Biochemist: A tryptophan stands out on a helix at this site, with a tyrosine beside it and a polar loop nearby. The target is a protein-tyrosine-phosphatase from Aerococcus: MIRICFVCLGNICRSPMAEALMRELVKKNHWERVVQVESAAISDWEIGNGVHPGSRQILEREGISWEDLISSPLTEDIIQEADLLIGMDDQNIADIKRLGADPKKVFRLMDFTDQGGIIDDPWYTGEFELTFEKVSQGIQGLCDYLKENYPQQLN

The starting design, our first template, is a 68-residue minibinder: DRDAYERFLEALRIFMERQEPALRAALAEGDEDERRRRLEGIALNLEWFYENHYLPFMRYLREHRLQQ

The two are predicted to dock like this:
């Protein structure tokens, strides 16, 4: 089982969108028995809260269920058991490492693309469509990475 | 209960602290389309707070103040 956890500050805007979209790619590639996808929050202030309306409207447009996407904590168990801990921005990466993650398991989502970069928090920018575009590119690159690095499990 | 009041107060404080820089960025944004998107984001942040913090707290107040 390849365990992937997407991480952002509140787990309401960016990482739930990444989780939902990655689950759809896992289904399209028939990886449900080999890839597990979840998301988690660095902050505990949003725990138990639902997906932000900006991300929600995009998931609804894409025909993807969002009601089960509830902010949950980045636990010590997730940090130890995940194969990939994937942050959205540099602050996420620093925080995941500070919490004790093995640096070899910590990734920035856009680093799976040729462009690199970060995904800014749409809480401040209002750019939920741009967030969707970047997350979509990053998870496609992540799928390529998985095929290259886990060929026996995925083939 | 005191836990419910403290949780709401802290949620409100954090929300106000996070919204102020978003509002300031929107007011300083020179590009009209980008300023509009920032303002729309602020409105969506308010909707999120309303659904996840304000309404649950008001429901708690009704249930516990009116039924004591």
């Amino acid at each position: 089982m390849i365990r992937i956890c997407f991480v952002c500050l509140g787990n309401i805007c960016r990482s739930p969108m990444a989780e939902a979209l990655m689950r759809e790619l896992v289904k399209k590639n028939h990886w449900e028995r080999v890839v597990q996808v979840e998301s988690a929050a660095i902050s505990d202030w949003e725990i138990g809260n639902g997906v932000h309306p900006g991300s929600r409207q995009i998931l609804e447009r894409e025909g993807i269920s969002w009601e089960d996407l509830i902010s949950s904590p980045l636990t010590e168990d997730i940090i130890q058991e995940a194969d990939l801990l994937i942050g959205m921005d540099d602050q996420n990466i620093a925080d995941i490492k500070r919490l004790g993650a093995d640096p070899k398991k910590v990734f920035r989502l856009m680093d799976f693309t040729d462009q690199g970069g970060i995904i800014d928090d749409p809480w401040y920018t209002g750019e939920f469509e741009l967030t969707f575009e970047k997350v979509s590119q990053g998870i496609q690159g992540l799928c390529d990475y998985l095929k290259e690095n886990y060929p026996q499990q995925l083939n | 209960d005191r836990d419910a009041y403290e949780r709401f107060l802290e949620a409100l404080r954090i929300f106000m602290e996070r919204q102020e820089p978003a509002l300031r960025a929107a007011l300083a944004e020179g590009d009209e389309d980008e300023r509009r998107r920032r303002l729309e984001g602020i409105a969506l942040n308010l909707e999120w707070f309303y659904e996840n913090h304000y309404l649950p707290f008001m429901r708690y107040l009704r249930e516990h103040r009116l039924q004591q």

Structural biologist: Every structure and binding effect here is computed by a prediction model, not measured. Binder helix 1 lies against target Trp45, Trp123 and Tyr124, while helix 2 runs past target Asn49, His52 and Pro53.

Biochemist: Would the H53R mutant bind less well than the template?

Structural biologist: Yes, less well, the model predicts. Binder His53 hydrogen-bonds to target Asn49, whereas arginine reaches the backbone of target Trp45, apparently a poor trade in this setting.

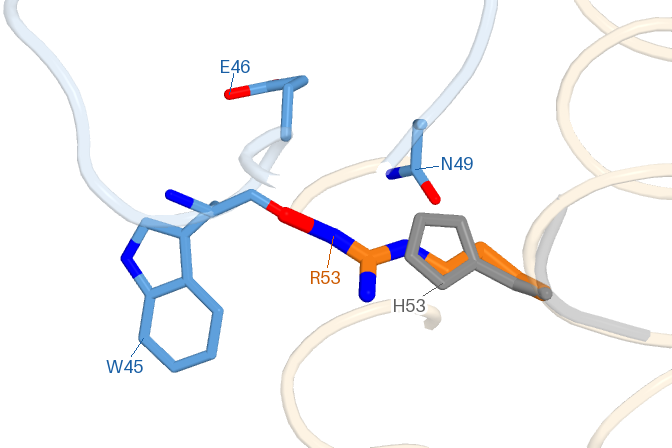
H53R beside target Trp45, Glu46 and Asn49, with the old side chain gray, the new one orange and target residues blue. Throughout, dashed lines are the polar contacts of just the one model drawn; the text counts only contacts that most of the models share.

Biochemist: Consider Q19D, W48H, N52R and Q67D together. Do they raise, lower or preserve binding?

Structural biologist: They lower predicted binding sharply. In the template, Gln19 touches target Trp123, Trp48 and Asn52 engage the loop around target Asn49, and Gln67 has no steady partner. The mutant cannot be placed reliably, and no single edit can be blamed.

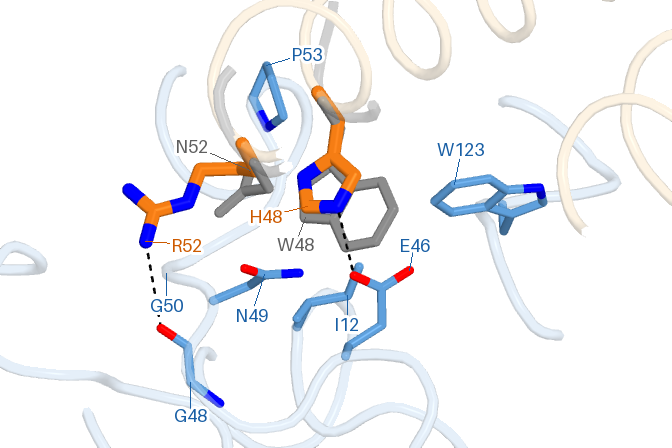
W48H and N52R near target Ile12, Glu46, Asn49, Gly50, Pro53 and Trp123.

Biochemist: Weaker or stronger with W48S?

Structural biologist: Much weaker, as modelled. Binder Trp48 nestles among target Ile12, Glu46, Asn49, His52, Pro53 and Trp123 and hydrogen-bonds to the Gly50 backbone. Of those partners, serine keeps only His52 and Pro53, probably leaving the pocket underfilled.

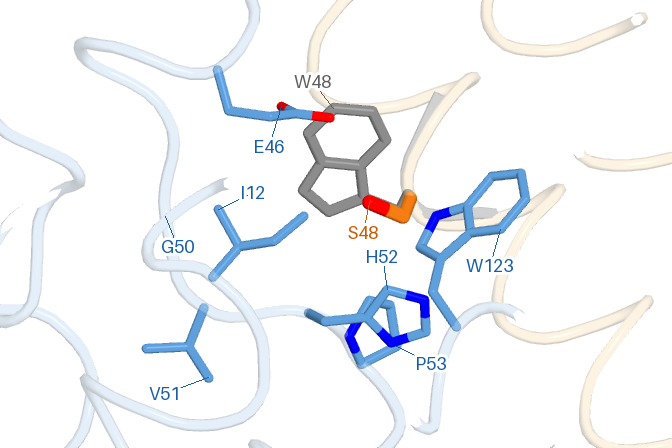
W48S among target Ile12, Glu46, His52, Pro53 and Trp123.

Biochemist: What happens to binding with W48H alone?

Structural biologist: Predicted binding increases, making this the new template. Histidine still rests against target Ile12, His52 and Pro53, but hydrogen-bonds to Glu46 instead of Gly50. Binder Leu44 also gains contact with target Phe128. A compact, polar ring may suit this partly polar pocket better than tryptophan.

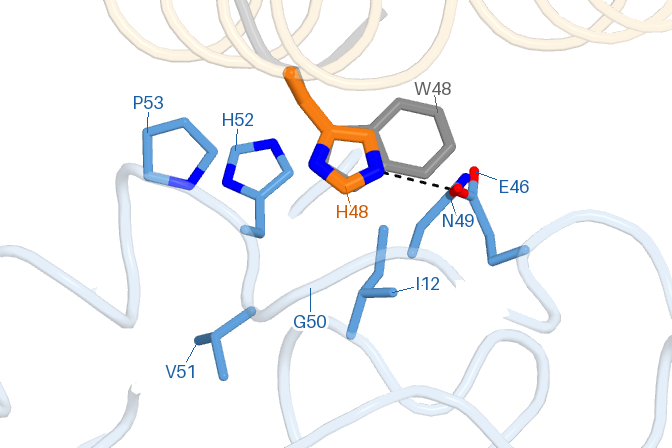
W48H among target Ile12, Glu46, Gly50, His52 and Pro53.

Biochemist: Would N45H bind less well than that template?

Structural biologist: Yes, far less well by prediction. Binder Asn45, on helix 2, lies against target Trp123 and hydrogen-bonds to both its backbone and target His52. Histidine yields no dependable binding arrangement, perhaps because its ring cannot reproduce the small amide's bridge.

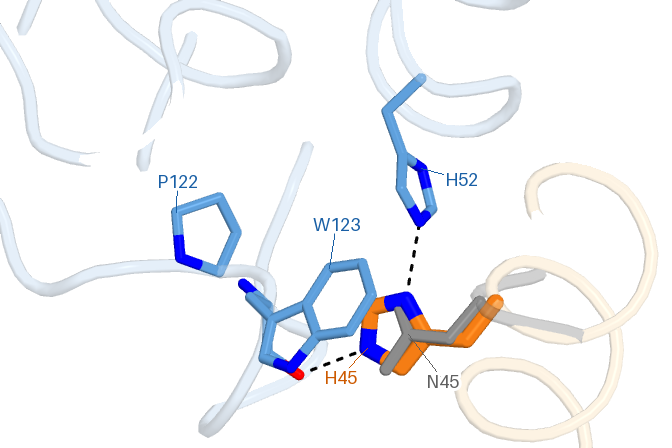
N45H beside target His52, Pro122 and Trp123.

Biochemist: Consider R38N. Does it raise, lower or preserve binding?

Structural biologist: It lowers computed binding greatly. Binder Arg38 hydrogen-bonds from helix 2 to the backbone of target Tyr124, and asparagine seems too short to reach. The salt bridge from binder Arg18 to target Glu46 also disappears.

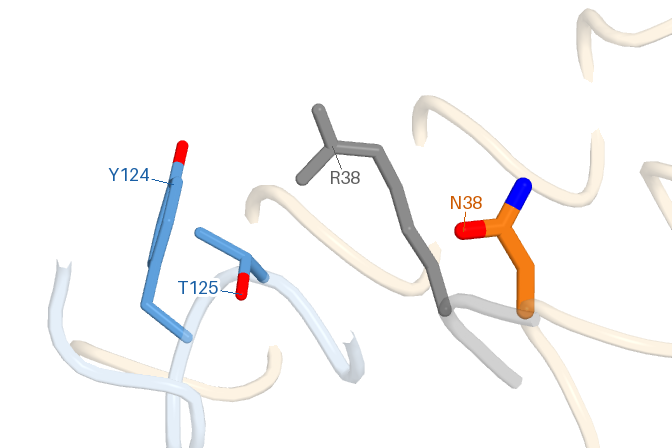
R38N near target Tyr124 and Thr125.

Biochemist: Weaker or stronger with L44R?

Structural biologist: Weaker, the model says. On helix 2, leucine's contact with target Phe128 gives way to arginine touching target Pro53 and hydrogen-bonding to target Gln57. The new bond may not repay the lost hydrophobic packing.

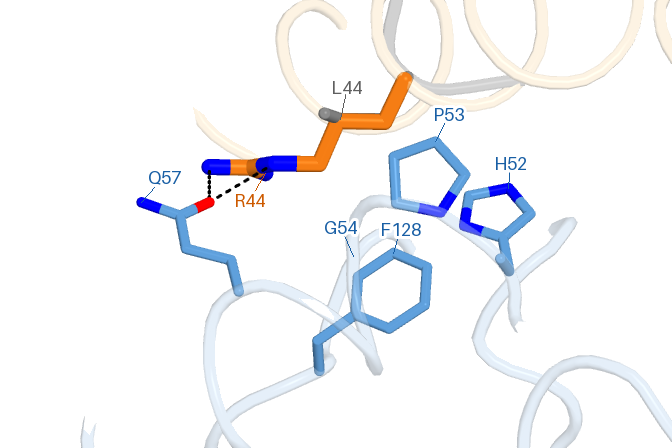
L44R near target Pro53, Gln57 and Phe128.

Biochemist: Suppose R18K goes in. What happens to binding?

Structural biologist: It is predicted to decrease. Binder Arg18, on helix 1, lies against target Trp45 and Trp123 and forms salt bridges with target Glu46 and Asp121. Lysine keeps the packing but loses both bridges, suggesting that arginine's broad, forked tip matters beyond its charge.

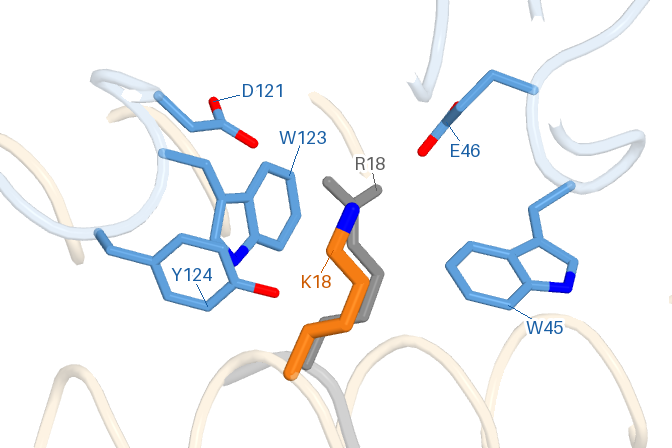
R18K among target Trp45, Glu46, Asp121 and Trp123.

Biochemist: Would E51D bind less well?

Structural biologist: No, about as well in the model, so the template stays. Binder Glu51 forms a salt bridge with target Arg56, which the shorter aspartate only grazes. That bridge appears to contribute little.

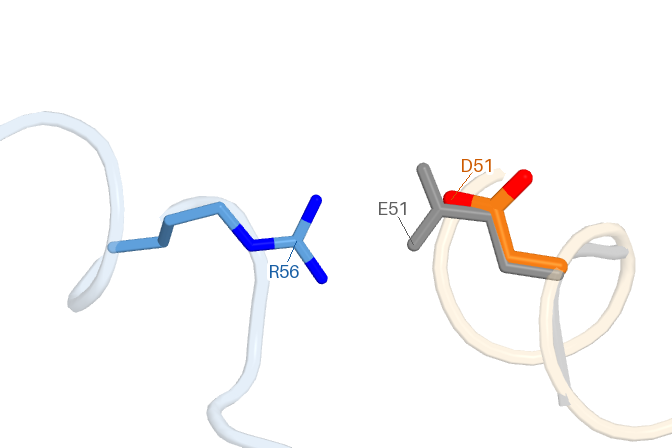
E51D beside target Arg56.

Biochemist: Take Q19H. Is binding raised, lowered or preserved?

Structural biologist: Greatly lowered, by prediction. Binder Gln19 only brushes target Trp123, and histidine has no lasting contact. The cost may be indirect: binder Arg18 loses target Trp45 and Glu46, and binder Ala22 loses target Tyr124.

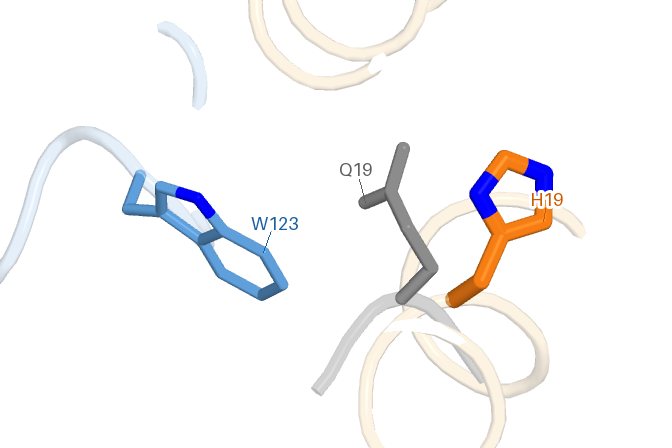
Q19H beside target Trp123.

Biochemist: Weaker or stronger with N45Y?

Structural biologist: Far weaker, as computed. The model finds no convincing complex once tyrosine replaces the asparagine linking target His52 and Trp123. As with histidine, a ring probably crowds this spot.

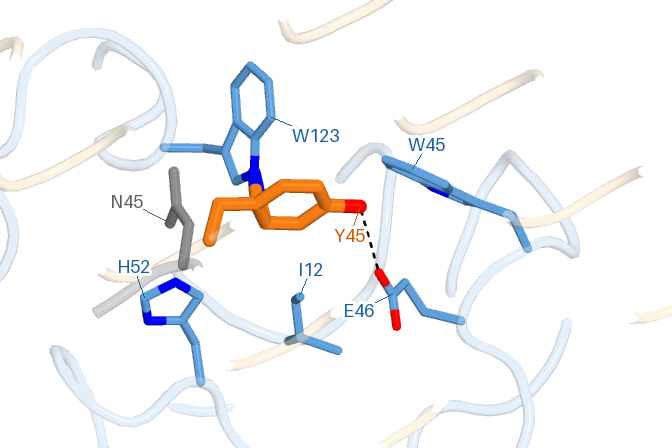
N45Y among target Ile12, Trp45, Glu46, His52 and Trp123.

Biochemist: What happens if H48R is introduced?

Structural biologist: Predicted binding drops steeply. Binder His48 fits against target Ile12, His52 and Pro53 and bonds to target Glu46, while the arginine mutant has no reliable placement. A long, flexible, charged side chain seems a poor substitute for a ring here.

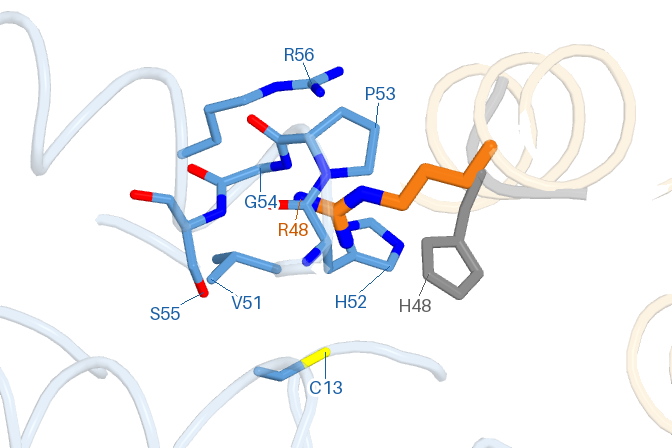
H48R laid onto the earlier design's pose, near target Cys13, His52, Pro53 and Arg56.

Biochemist: Would H64N bind less well?

Structural biologist: No, it is expected to bind about as well. Neither side chain, late in binder helix 2, makes steady contact with the target. The template keeps His64.

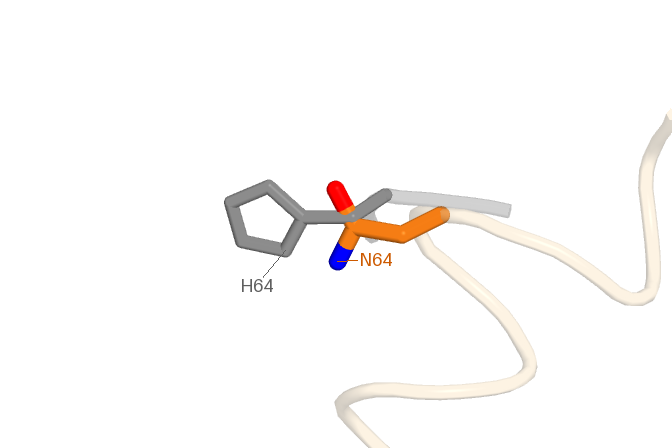
H64N, with no target residue close enough to draw.

Biochemist: Consider N52E. Does it raise, lower or preserve binding?

Structural biologist: It raises predicted binding and joins the template. Like asparagine, glutamate lies against target Asn49 and hydrogen-bonds to the backbone of target Gly50, so the contacts don't explain the gain.

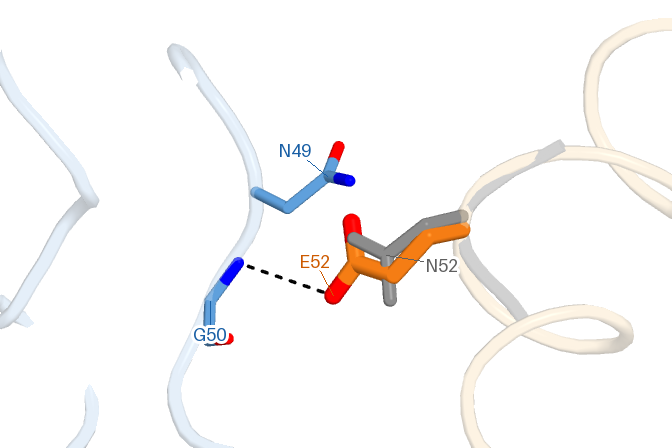
N52E beside target Asn49 and Gly50.

Biochemist: Weaker or stronger with Q19I, A22L, G41A and H53R together?

Structural biologist: Stronger in the model, and all four enter the template. Binder Ile19 now sits against target Trp123, and binder Leu22 covers target Trp123 as well as Tyr124. Binder Ala41 just skims target Gly126, while binder Arg53 again trades target Asn49 for the Trp45 backbone. Better hydrophobic cover of the aromatic pair is a plausible cause, especially since H53R alone was unfavorable earlier, but no edit can take individual credit.

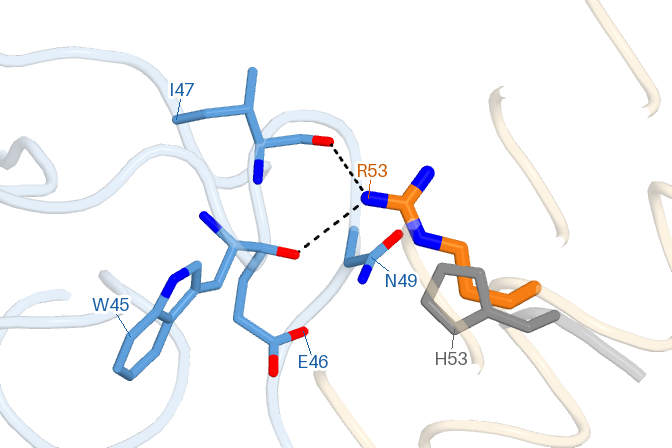
H53R near target Trp45, Glu46, Ile47 and Asn49.

Biochemist: Suppose I14V, M16L, L44W and R53H go in. What happens?

Structural biologist: Computed binding decreases. Binder Val14 keeps isoleucine's contact with target Trp45, and binder position 16 stays off the interface. Binder Trp44 presses on target His52, Pro53, Gly54, Gln57 and Phe128, which leucine only brushes, and binder His53 returns to target Asn49. Meanwhile binder Leu22 loses target Trp123. The added bulk might shift the helices, though the edits' effects cannot be separated.

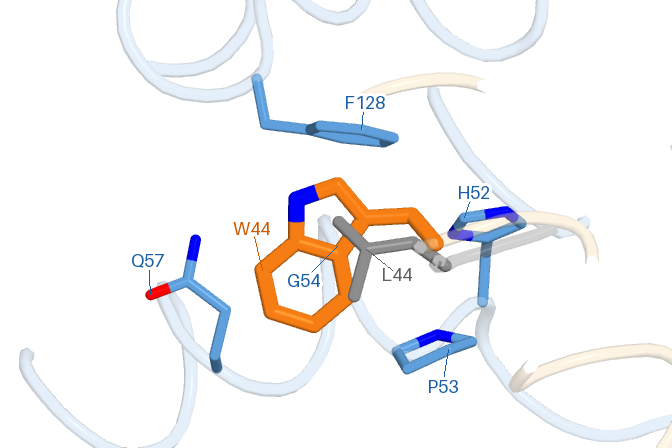
L44W among target His52, Pro53, Gly54, Gln57 and Phe128.

Biochemist: Would a mutant with R18A, I19V, N45G and E52Q bind less well?

Structural biologist: Yes, far less well by prediction, with no trustworthy binding arrangement. It removes the binder's Arg18 and Asn45 side chains, which hold target Glu46, His52 and Trp123, shortens binder Ile19 and neutralizes binder Glu52. Earlier mutants make the first two losses likely suspects, without settling the matter.

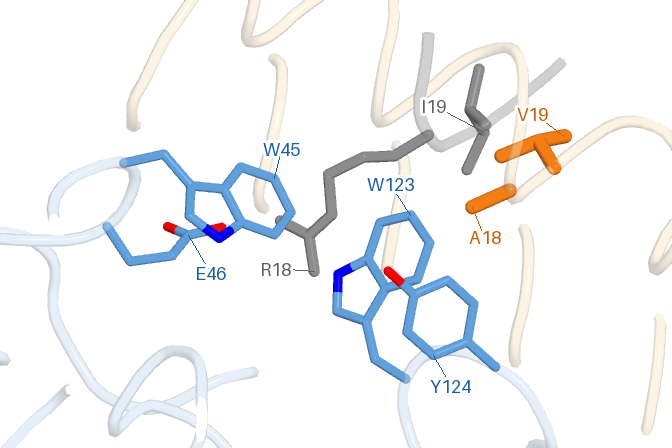
R18A and I19V near target Trp45, Glu46, Trp123 and Tyr124.

Biochemist: Consider A4R, I14P, M16L and L22A. Is binding raised, lowered or preserved?

Structural biologist: Roughly preserved, as modelled, so the template stands. Binder positions 4 and 16 have no steady partners, and binder Pro14 still touches target Trp45, although proline usually strains a helix. Binder Ala22 keeps target Tyr124 but loses Trp123, so leucine's extra reach seems dispensable in this combination.

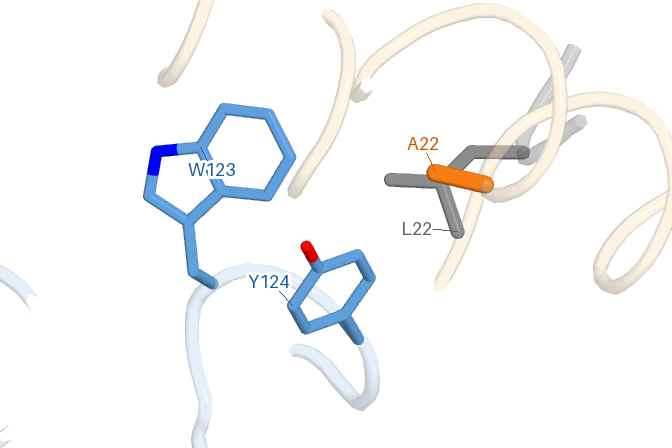
L22A beside target Trp123 and Tyr124.

Biochemist: Which design comes out best overall?

Structural biologist: The template carrying Q19I, A22L, G41A, W48H, N52E and H53R. It is predicted to bind far better than the start, with a confidently modelled interface: DRDAYERFLEALRIFMERIEPLLRAALAEGDEDERRRRLEAIALNLEHFYEERYLPFMRYLREHRLQQ

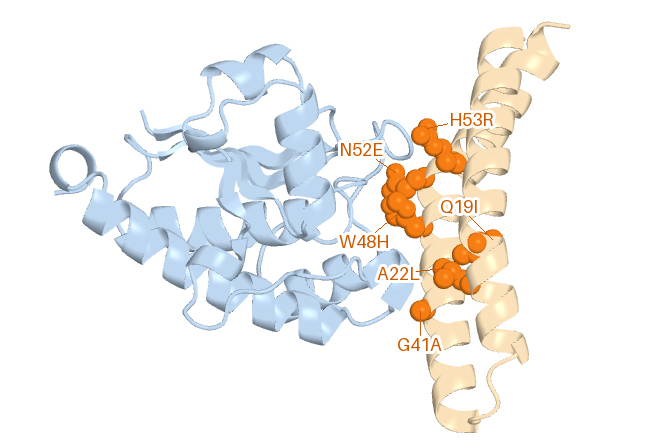
The whole final complex, with the target pale blue, the binder pale orange and side chains that differ from the start as orange spheres.

Biochemist: So what does this target want from a binder?

Structural biologist: On binder helix 2, the predictions favor asparagine at 45, bridging target His52 and Trp123, and a ring at 48, preferably histidine, against target Ile12, His52 and Pro53. They also favor binder Glu52 beside target Asn49, binder Leu44 near target Phe128, and the long Arg38 over asparagine.

On binder helix 1, they favor Arg18, lying against target Trp45 and Trp123 and pairing with target Glu46. Hydrophobic side chains at binder 19 and 22 look compatible with target Trp123 and Tyr124, though their support comes only from combined edits.

Binder positions 51 and 64 tolerate the edits tried. The predictions argue against rings at 45, serine or arginine at 48, arginine at 44, lysine at 18 and histidine at 19.